# Fitting a nanobody to a CBS domain-containing protein

How can a binder cover exposed aromatic rings while satisfying the charged side chains around them? Burying a ring is usually favorable, but taking water away from a charge is costly unless a partner replaces it. This is the problem posed by a site on a CBS domain-containing protein from Nitrososphaerota.

Target sequence: MAQIRDIMEKNVITIEHNKTALDAARLISEKDVSFLVIMKNDSPVGVLSESDFVKRLAANDKKASAVIISEIMSSKFRWVEPETELEDAIQKMLNNNIRRLVILDDGKLVGVITQTDLTGFLRDKLLVDKTIQNIQKN

Starting nanobody: QVQLVESGGGLVRPGGSLRLSCAASGSIEFLMGMGWYRQAPGKQRELVARIQDDGSTNYADSVKGRFTISRDNAKNAVYLQMNSLKPEDTAVYYCNALKMIPGITSYWGQGTQVTVSS

The predicted pose of the binder on its target:
Amino acid sequence: MAQIRDIMEKNVITIEHNKTALDAARLISEKDVSFLVIMKNDSPVGVLSESDFVKRLAANDKKASAVIISEIMSSKFRWVEPETELEDAIQKMLNNNIRRLVILDDGKLVGVITQTDLTGFLRDKLLVDKTIQNIQKN
Amino acid sequence: QVQLVESGGGLVRPGGSLRLSCAASGSIEFLMGMGWYRQAPGKQRELVARIQDDGSTNYADSVKGRFTISRDNAKNAVYLQMNSLKPEDTAVYYCNALKMIPGITSYWGQGTQVTVSS
């Protein structure tokens, strides 16, 4: 069975919790990502998504240079272990209407996985299964 | 800061059942999940089951369908119902808790022995 560790993105884009919202916005733009994992030293303490900027910065007419990331981040992020079966991770995304999961191994950040990663894997698995079925018919 | 007390281990024959309990106390606000790991002699410690603060669960492939994790939200306690036990399940079982604030910190119990032998 496929585990999250087999398909997760290990190159996680991170930023420290005490940087400004402007720093985060520039990093999101530079790396072309839609969310960041927020760190306090070696420990993940939250996530910051584009929607957090809309809801907690722009909607309150605040300057990005004057707001600290920890003031607008989401500290209750969704996560799984790397041993998690792919199906269970998909179900968690669906049940929570979320597009991304943080991957923690004994509390340590080891990766992220996105809806796009899961969609790509499922499409590839479907194509392989159809090919196997066609071979077995012959 | 967080204290974990396991109970319920013991000796059981193959096919038998055991129920492990773990209670968390101390500074238990902001727990993001509790679960069970196990370690057999000479082997690496491995995740057995996790239940998170949102109720979602995760099981090791080797125990899925045989073990069930559950949580008493009022007591910050978790339980591991272990059915259809096999000799391969023999290990010390450790309760684990992850606390989110001030940074993700992992807390461990002292462990409880589970022995499955004929």
């Amino acid at each position: 069975m496929a585990q999250i560790r087999d398909i997760m993105e290990k190159n996680v884009i991170t930023i420290e919790h005490n940087k400004t919202a402007l720093d985060a916005a520039r990093l999101i733009s530079e790396k072309d990502v839609s969310f960041l994992v927020i760190m306090k030293n070696d420990s993940p303490v939250g996530v910051l998504s584009e929607s957090d900027f809309v809801k907690r910065l722009a909607a309150n007419d605040k300057k990005a240079s004057a707001v600290i990331i920890s003031e607008i981040m989401s500290s209750k992020f969704r996560w799984v272990e790397p041993e998690t079966e792919l199906e269970d991770a998909i179900q968690k995304m669906l049940n929570n209407n979320i597009r991304r999961l943080v991957i923690l191994d004994d509390g340590k950040l080891v990766g992220v996985i996105t809806q796009t990663d899961l969609t790509g894997f499922l499409r590839d698995k479907l194509l392989v299964d159809k090919t196997i079925q066609n071979i077995q018919k012959n | 800061q967080v204290q974990l007390v396991e109970s319920g281990g013991g000796l059981v024959r193959p096919g038998g059942s055991l129920r492990l309990s773990c209670a968390a106390s101390g500074s238990i606000e902001f727990l993001m999940g509790m679960g069970w790991y196990r370690q057999a002699p000479g082997k690496q410690r491995e995740l057995v089951a996790r239940i998170q603060d949102d109720g979602s669960t995760n099981y090791a492939d080797s125990v899925k369908g045989r073990f069930t994790i559950s949580r008493d939200n009022a007591k910050n306690a978790v339980y591991l119902q272990m059915n259809s036990l096999k000799p391969e399940d023999t290990a010390v079982y450790y309760c684990n808790a992850l606390k989110m604030i001030p940074g993700i910190t992992s807390y461990w119990g002292q462990g409880t022995q589970v022995t499955v032998s004929s």

Every complex described here is a computed model, and effects on binding are estimated from those models rather than measured. Numbering runs sequentially along each chain, without an antibody scheme, and residues belong to the binder unless assigned to the target. Each round starts from the template, the best design so far.

## CDR2 and its charged neighbors

Arg50 lies against target Trp79 and forms a salt bridge with target Glu81. What does Arg50Tyr do?

The variant is predicted to bind far worse and is dropped. It cannot be placed reliably on the target, so its contacts are unknown, but losing the charge that pairs with the glutamate is a likely cause.

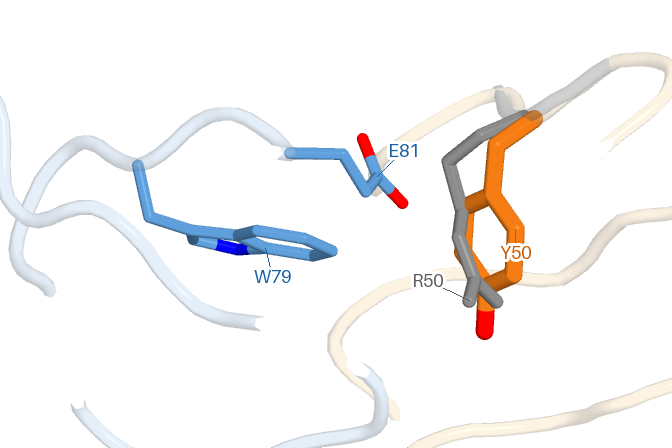
Arg50Tyr is overlaid on the template's pose near target Trp79 and Glu81, with the old side chain gray, the new one orange and target residues blue. Here and below, any dashes link polar atoms that lie close in one sampled model; the text counts only contacts that most of the models share.

Ser56 hydrogen-bonds to target Lys92. How does Ser56Met fare?

Predicted affinity hardly moves, and serine stays. Methionine touches target Val80, Thr84, Asp88 and Lys92, but the hydrogen bond disappears, as does the salt bridge from Asp54 to target Arg78. The gains and losses may cancel.

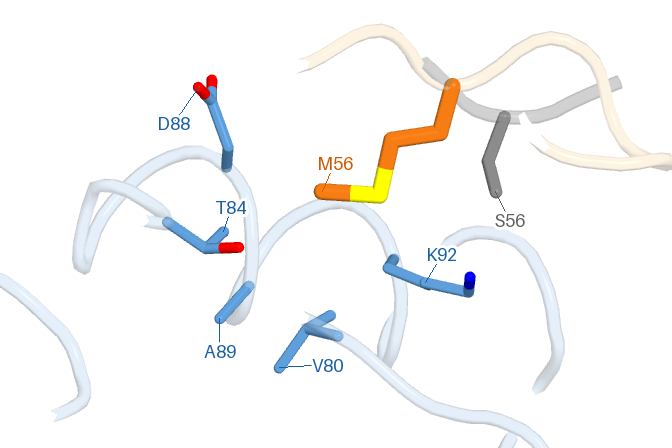
Ser56Met is shown with target Val80, Thr84, Asp88, Ala89 and Lys92.

## The tip of CDR3

Pro102 only grazes target Lys40. What follows from Pro102Asp?

Predicted affinity rises sharply, and Asp102 enters the template. The aspartate rests against the lysine and forms a salt bridge, so the gain probably comes from turning a marginal contact into a charge pair.

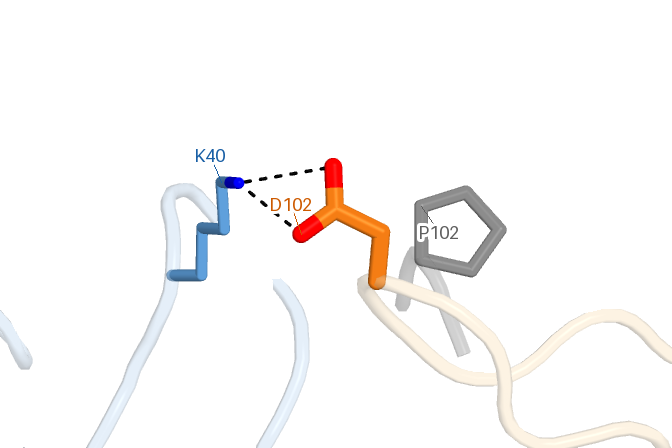
Pro102Asp is shown beside target Lys40.

Next door, Gly103 brushes target Ser43 and Val45. Does Gly103Thr matter?

It is predicted to be harmless but brings no clear gain, so the template stands. Threonine settles against target Lys40 and Ser43, and Asp53 pairs with target Lys76, while Ile104 loses touch with target Leu104. This may be an even trade.

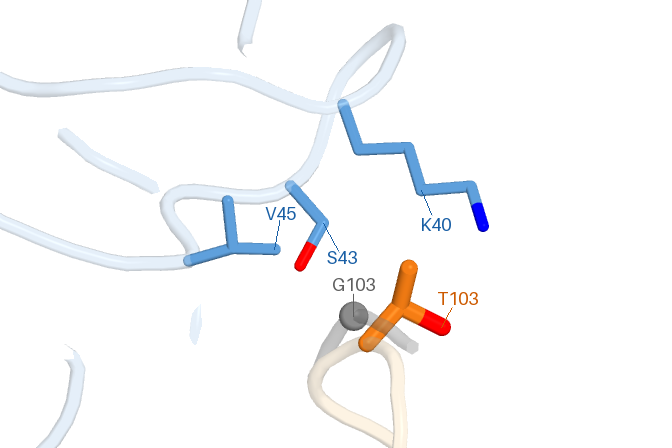
Gly103Thr is shown with target Lys40, Ser43 and Val45.

## The aromatic patch and its acidic flanks

Met32 covers target Phe77 and Trp79, Asn58 hydrogen-bonds to target Thr84, and Tyr59 has no lasting partner on the target. What happens with Met32Tyr, Asn58His and Tyr59Asn together?

The result is a much poorer predicted binder, and none is kept. Tyr32 meets target Lys76 instead of the rings, His58 lies against target Glu81 and Glu83, and Asn59 remains unengaged. Met100 also loses target Val45. Uncovering the nonpolar patch could explain the drop, though no single substitution can be blamed.

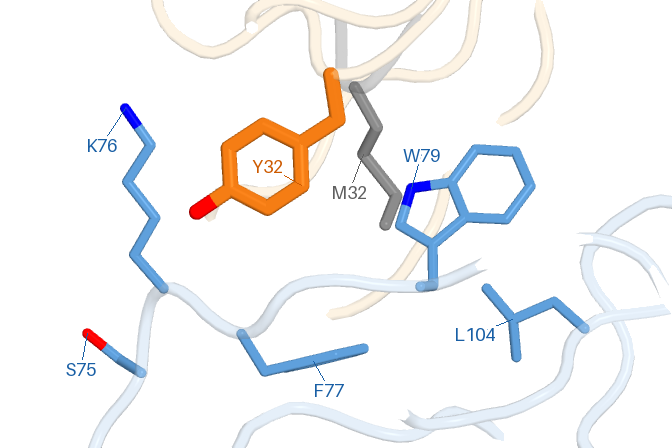
Met32Tyr is shown with target Ser75, Lys76, Phe77, Trp79 and Leu104.

Arg50 still touches target Trp79 and pairs with target Glu81. How does Arg50His compare?

It is predicted to bind more weakly, so arginine remains. Histidine reaches both residues but offers the glutamate a hydrogen bond in place of a salt bridge, and Gln52 loses a hydrogen bond to target Trp79. Histidine, like tyrosine, is mostly neutral, which suggests that positive charge matters here.

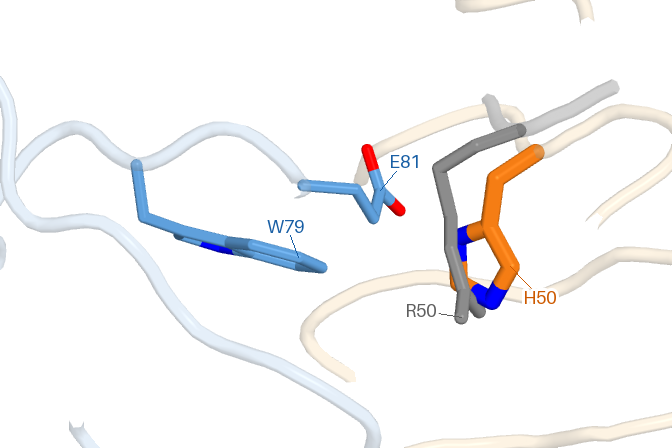
Arg50His is shown with target Trp79 and Glu81.

Ser106 hydrogen-bonds to target Asp106. What is the effect of Ser106Lys?

Predicted affinity falls, and the lysine is rejected, even though it forms a salt bridge with that aspartate. A long, flexible side chain may cost more to immobilize and dehydrate than the pairing repays.

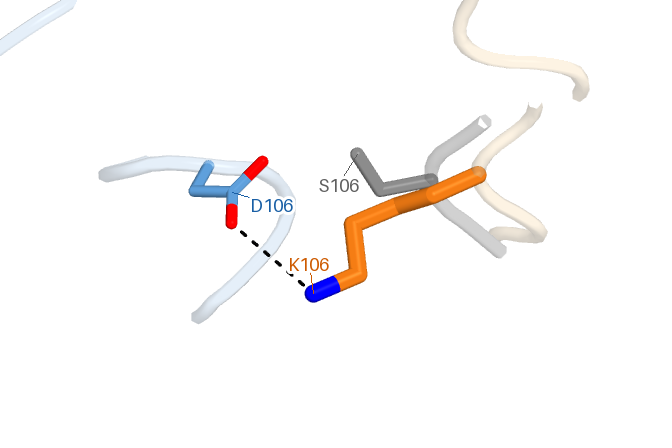
Ser106Lys is shown beside target Asp106.

Thr57 makes no consistent contact with the target. What comes of Thr57Ile?

This variant is predicted to bind better and becomes the template. Isoleucine makes no consistent contact either. Elsewhere, Asp53 gains a salt bridge to target Lys76, while Asp54 and Lys64 lose theirs to target Lys92 and Glu85, respectively. These contacts do not explain the improvement.

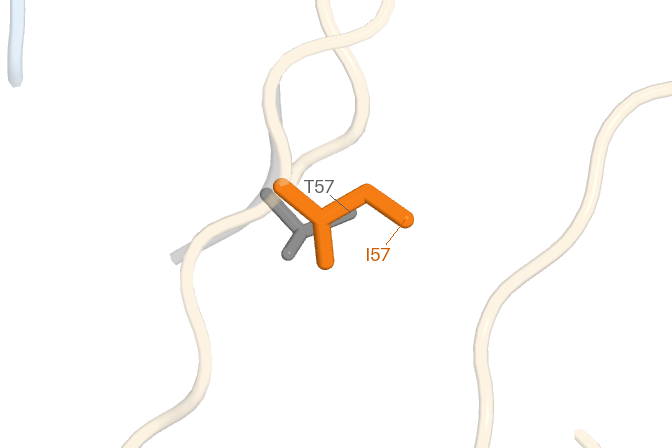
Thr57Ile is shown with no target residue near enough to draw.

Ser56 and Ser106 hydrogen-bond to target Lys92 and Asp106, respectively, and Leu98 rests on target Trp79 and Gly107. How do Ser56Asp, Leu98Asn and Ser106Ala fare together?

The combination is predicted to be very harmful and is discarded. Asp56 forms a salt bridge with target Lys92, but Asn98 keeps only the tryptophan contact and Ala106 has no stable partner. Arg50 and Gln52 also lose interactions with target Trp79. Loosening around this ring may outweigh the new charge pairing, although the substitutions cannot be judged separately.

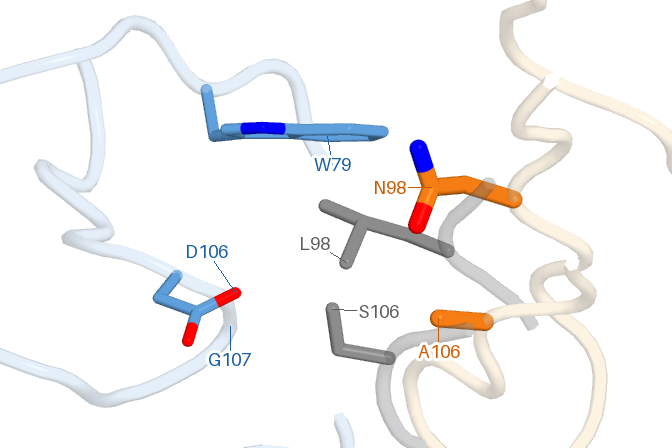
Leu98Asn and Ser106Ala are shown with target Trp79, Asp106 and Gly107.

With Leu98 still against target Trp79 and Gly107, what does Leu98Asp do alone?

Predicted affinity falls steeply, so leucine stays. No dependable binding arrangement emerges. A carboxylate is probably ill suited to a sheltered spot between an aromatic ring and the target's negatively charged Asp106.

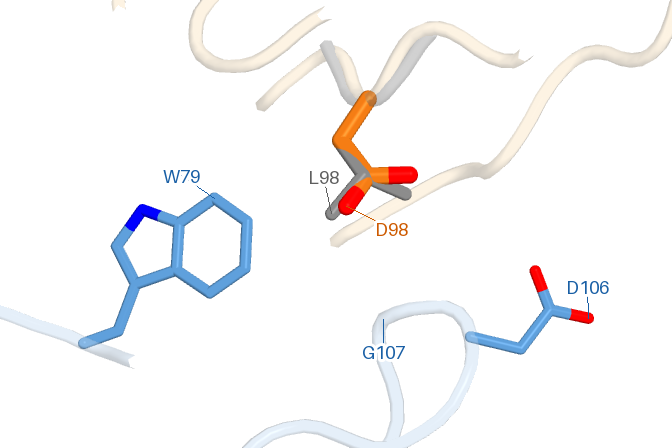
Leu98Asp is overlaid on the template's pose near target Trp79, Asp106 and Gly107.

Asn58 hydrogen-bonds to target Thr84, Leu98 contacts target Trp79 and Gly107, and Gly103 skims target Ser43, Pro44 and Val45. What about Asn58Lys, Leu98Phe and Gly103Asn?

The variant is predicted to bind much more weakly and is set aside. Its placement is too uncertain for contacts to be read. Crowding by Phe98 is plausible, but either other substitution could contribute.

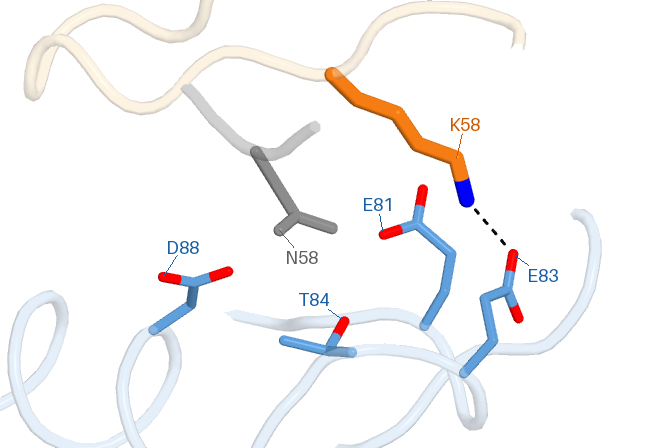
Asn58Lys is shown with target Glu81, Glu83, Thr84 and Asp88.

Ser106 retains its hydrogen bond to target Asp106. How does Ser106Gln perform?

It gives a far poorer predicted binder, and serine is retained. Glutamine bonds to the aspartate's backbone, while Arg50 loses close packing with target Glu81 and Asp53 loses its salt bridge to target Lys76. As with lysine, the side chain may be too long for a partner so near.

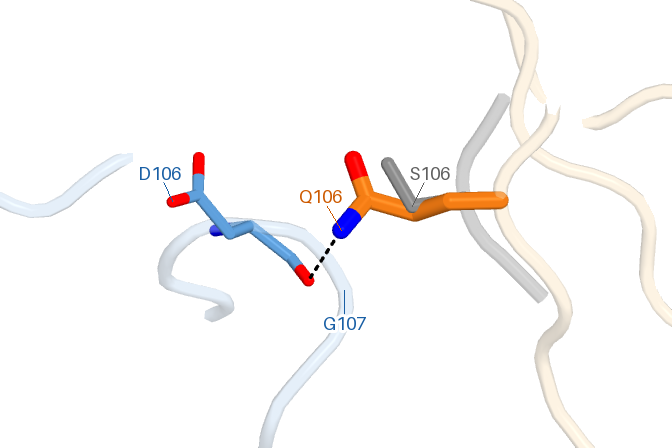
Ser106Gln is shown with target Asp106 and Gly107.

## Across the three binding loops

Asn58 bonds to target Thr84, Met100 lies on target Val45 and Phe77, and Gly103 scarcely reaches the target. What results from Asn58Val, Met100Phe and Gly103Thr?

Together they are predicted to be helpful, and all three join the template. Val58 touches target Glu81, Glu83 and Thr84, Phe100 keeps methionine's partners, and Thr103 meets target Lys40 and Ser43. Gly103Thr alone makes little difference on an earlier template, so a better fit at 58 or 100 may be responsible, but neither is tested separately.

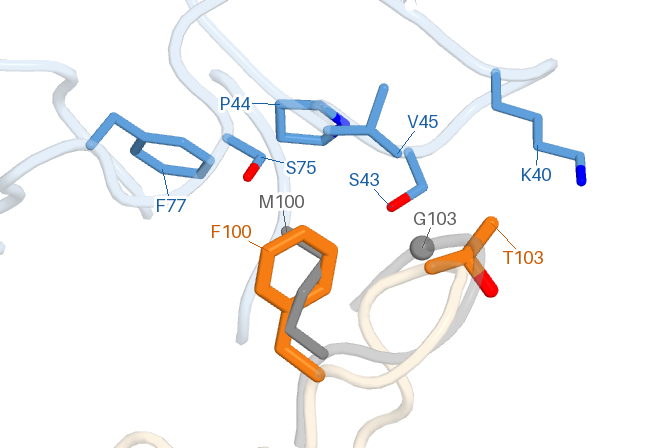
Met100Phe and Gly103Thr are shown with target Lys40, Ser43, Val45 and Phe77.

Arg50 pairs with target Glu81, Asp54 with target Arg78 and Lys92, and Ser106 with target Asp106. What do Arg50Tyr, Asp54Val and Ser106Leu do?

The nanobody is predicted to bind far worse, and the template is unchanged. The modelled binder sits differently, with Tyr50 on target Ile132, Val54 on target Ala2, Asp6 and Phe121, and Leu106 on target Thr131 and Ile135. Removing several polar anchors at once probably leaves too little to hold the original orientation.

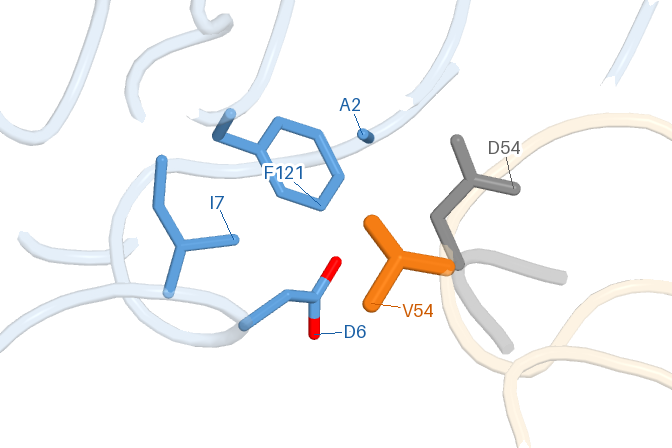
Asp54Val is shown near target Ala2, Asp6, Ile7 and Phe121, with the template overlaid on the variant's pose.

Met32 now touches only target Trp79. What does Met32Ile change?

Predicted affinity is about the same, and methionine stays. Isoleucine contacts the same ring, suggesting that either aliphatic side chain can serve.

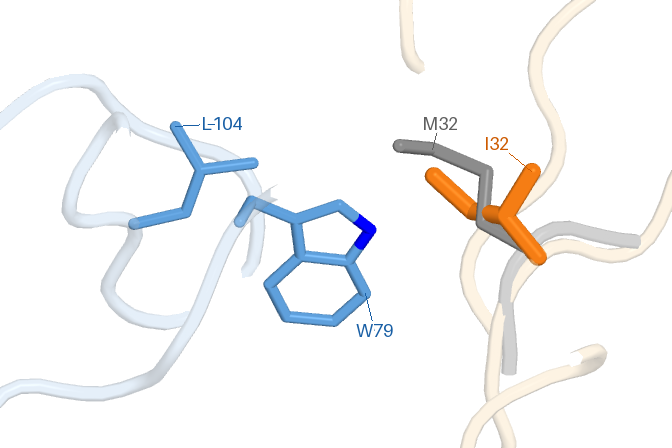
Met32Ile is shown with target Trp79 and Leu104.

## The whole interface

The best design carries Thr57Ile, Asn58Val, Met100Phe, Pro102Asp and Gly103Thr, and it is predicted to bind far more tightly than the starting nanobody.

Its sequence: QVQLVESGGGLVRPGGSLRLSCAASGSIEFLMGMGWYRQAPGKQRELVARIQDDGSIVYADSVKGRFTISRDNAKNAVYLQMNSLKPEDTAVYYCNALKFIDTITSYWGQGTQVTVSS

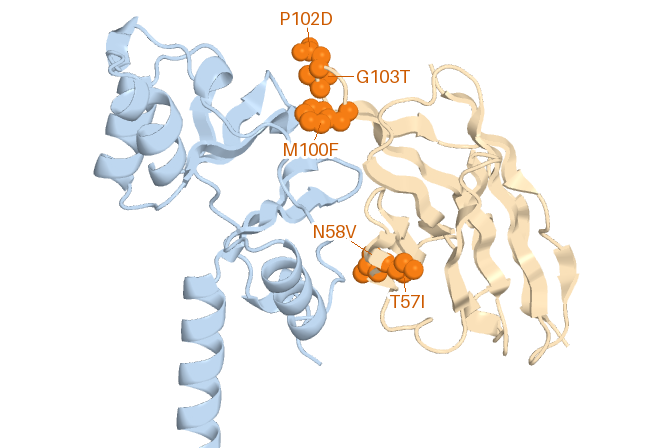
The whole complex shows the target in pale blue and the binder in pale orange, with side chains that differ from the start as orange spheres.

The predictions favor nonpolar cover for the target's rings: leucine at 98 and methionine or isoleucine at 32 against target Trp79, and a hydrophobic residue such as Phe100 against target Val45 and Phe77. Around these they favor matched charges, with Arg50 facing target Glu81, Asp54 facing target Arg78 and Lys92, and Asp102, the clearest gain, facing target Lys40. Gln52 supplies hydrogen bonds to target Trp79 and Lys92, and the small Ser106 suits target Asp106. Ile57 is favored for unclear reasons, and Val58 only as part of a combination.

The models argue against neutral replacements for Arg50, a negative charge at 98 and long side chains at 106. They also caution against adding a salt bridge at the expense of a short hydrogen bond that already fits.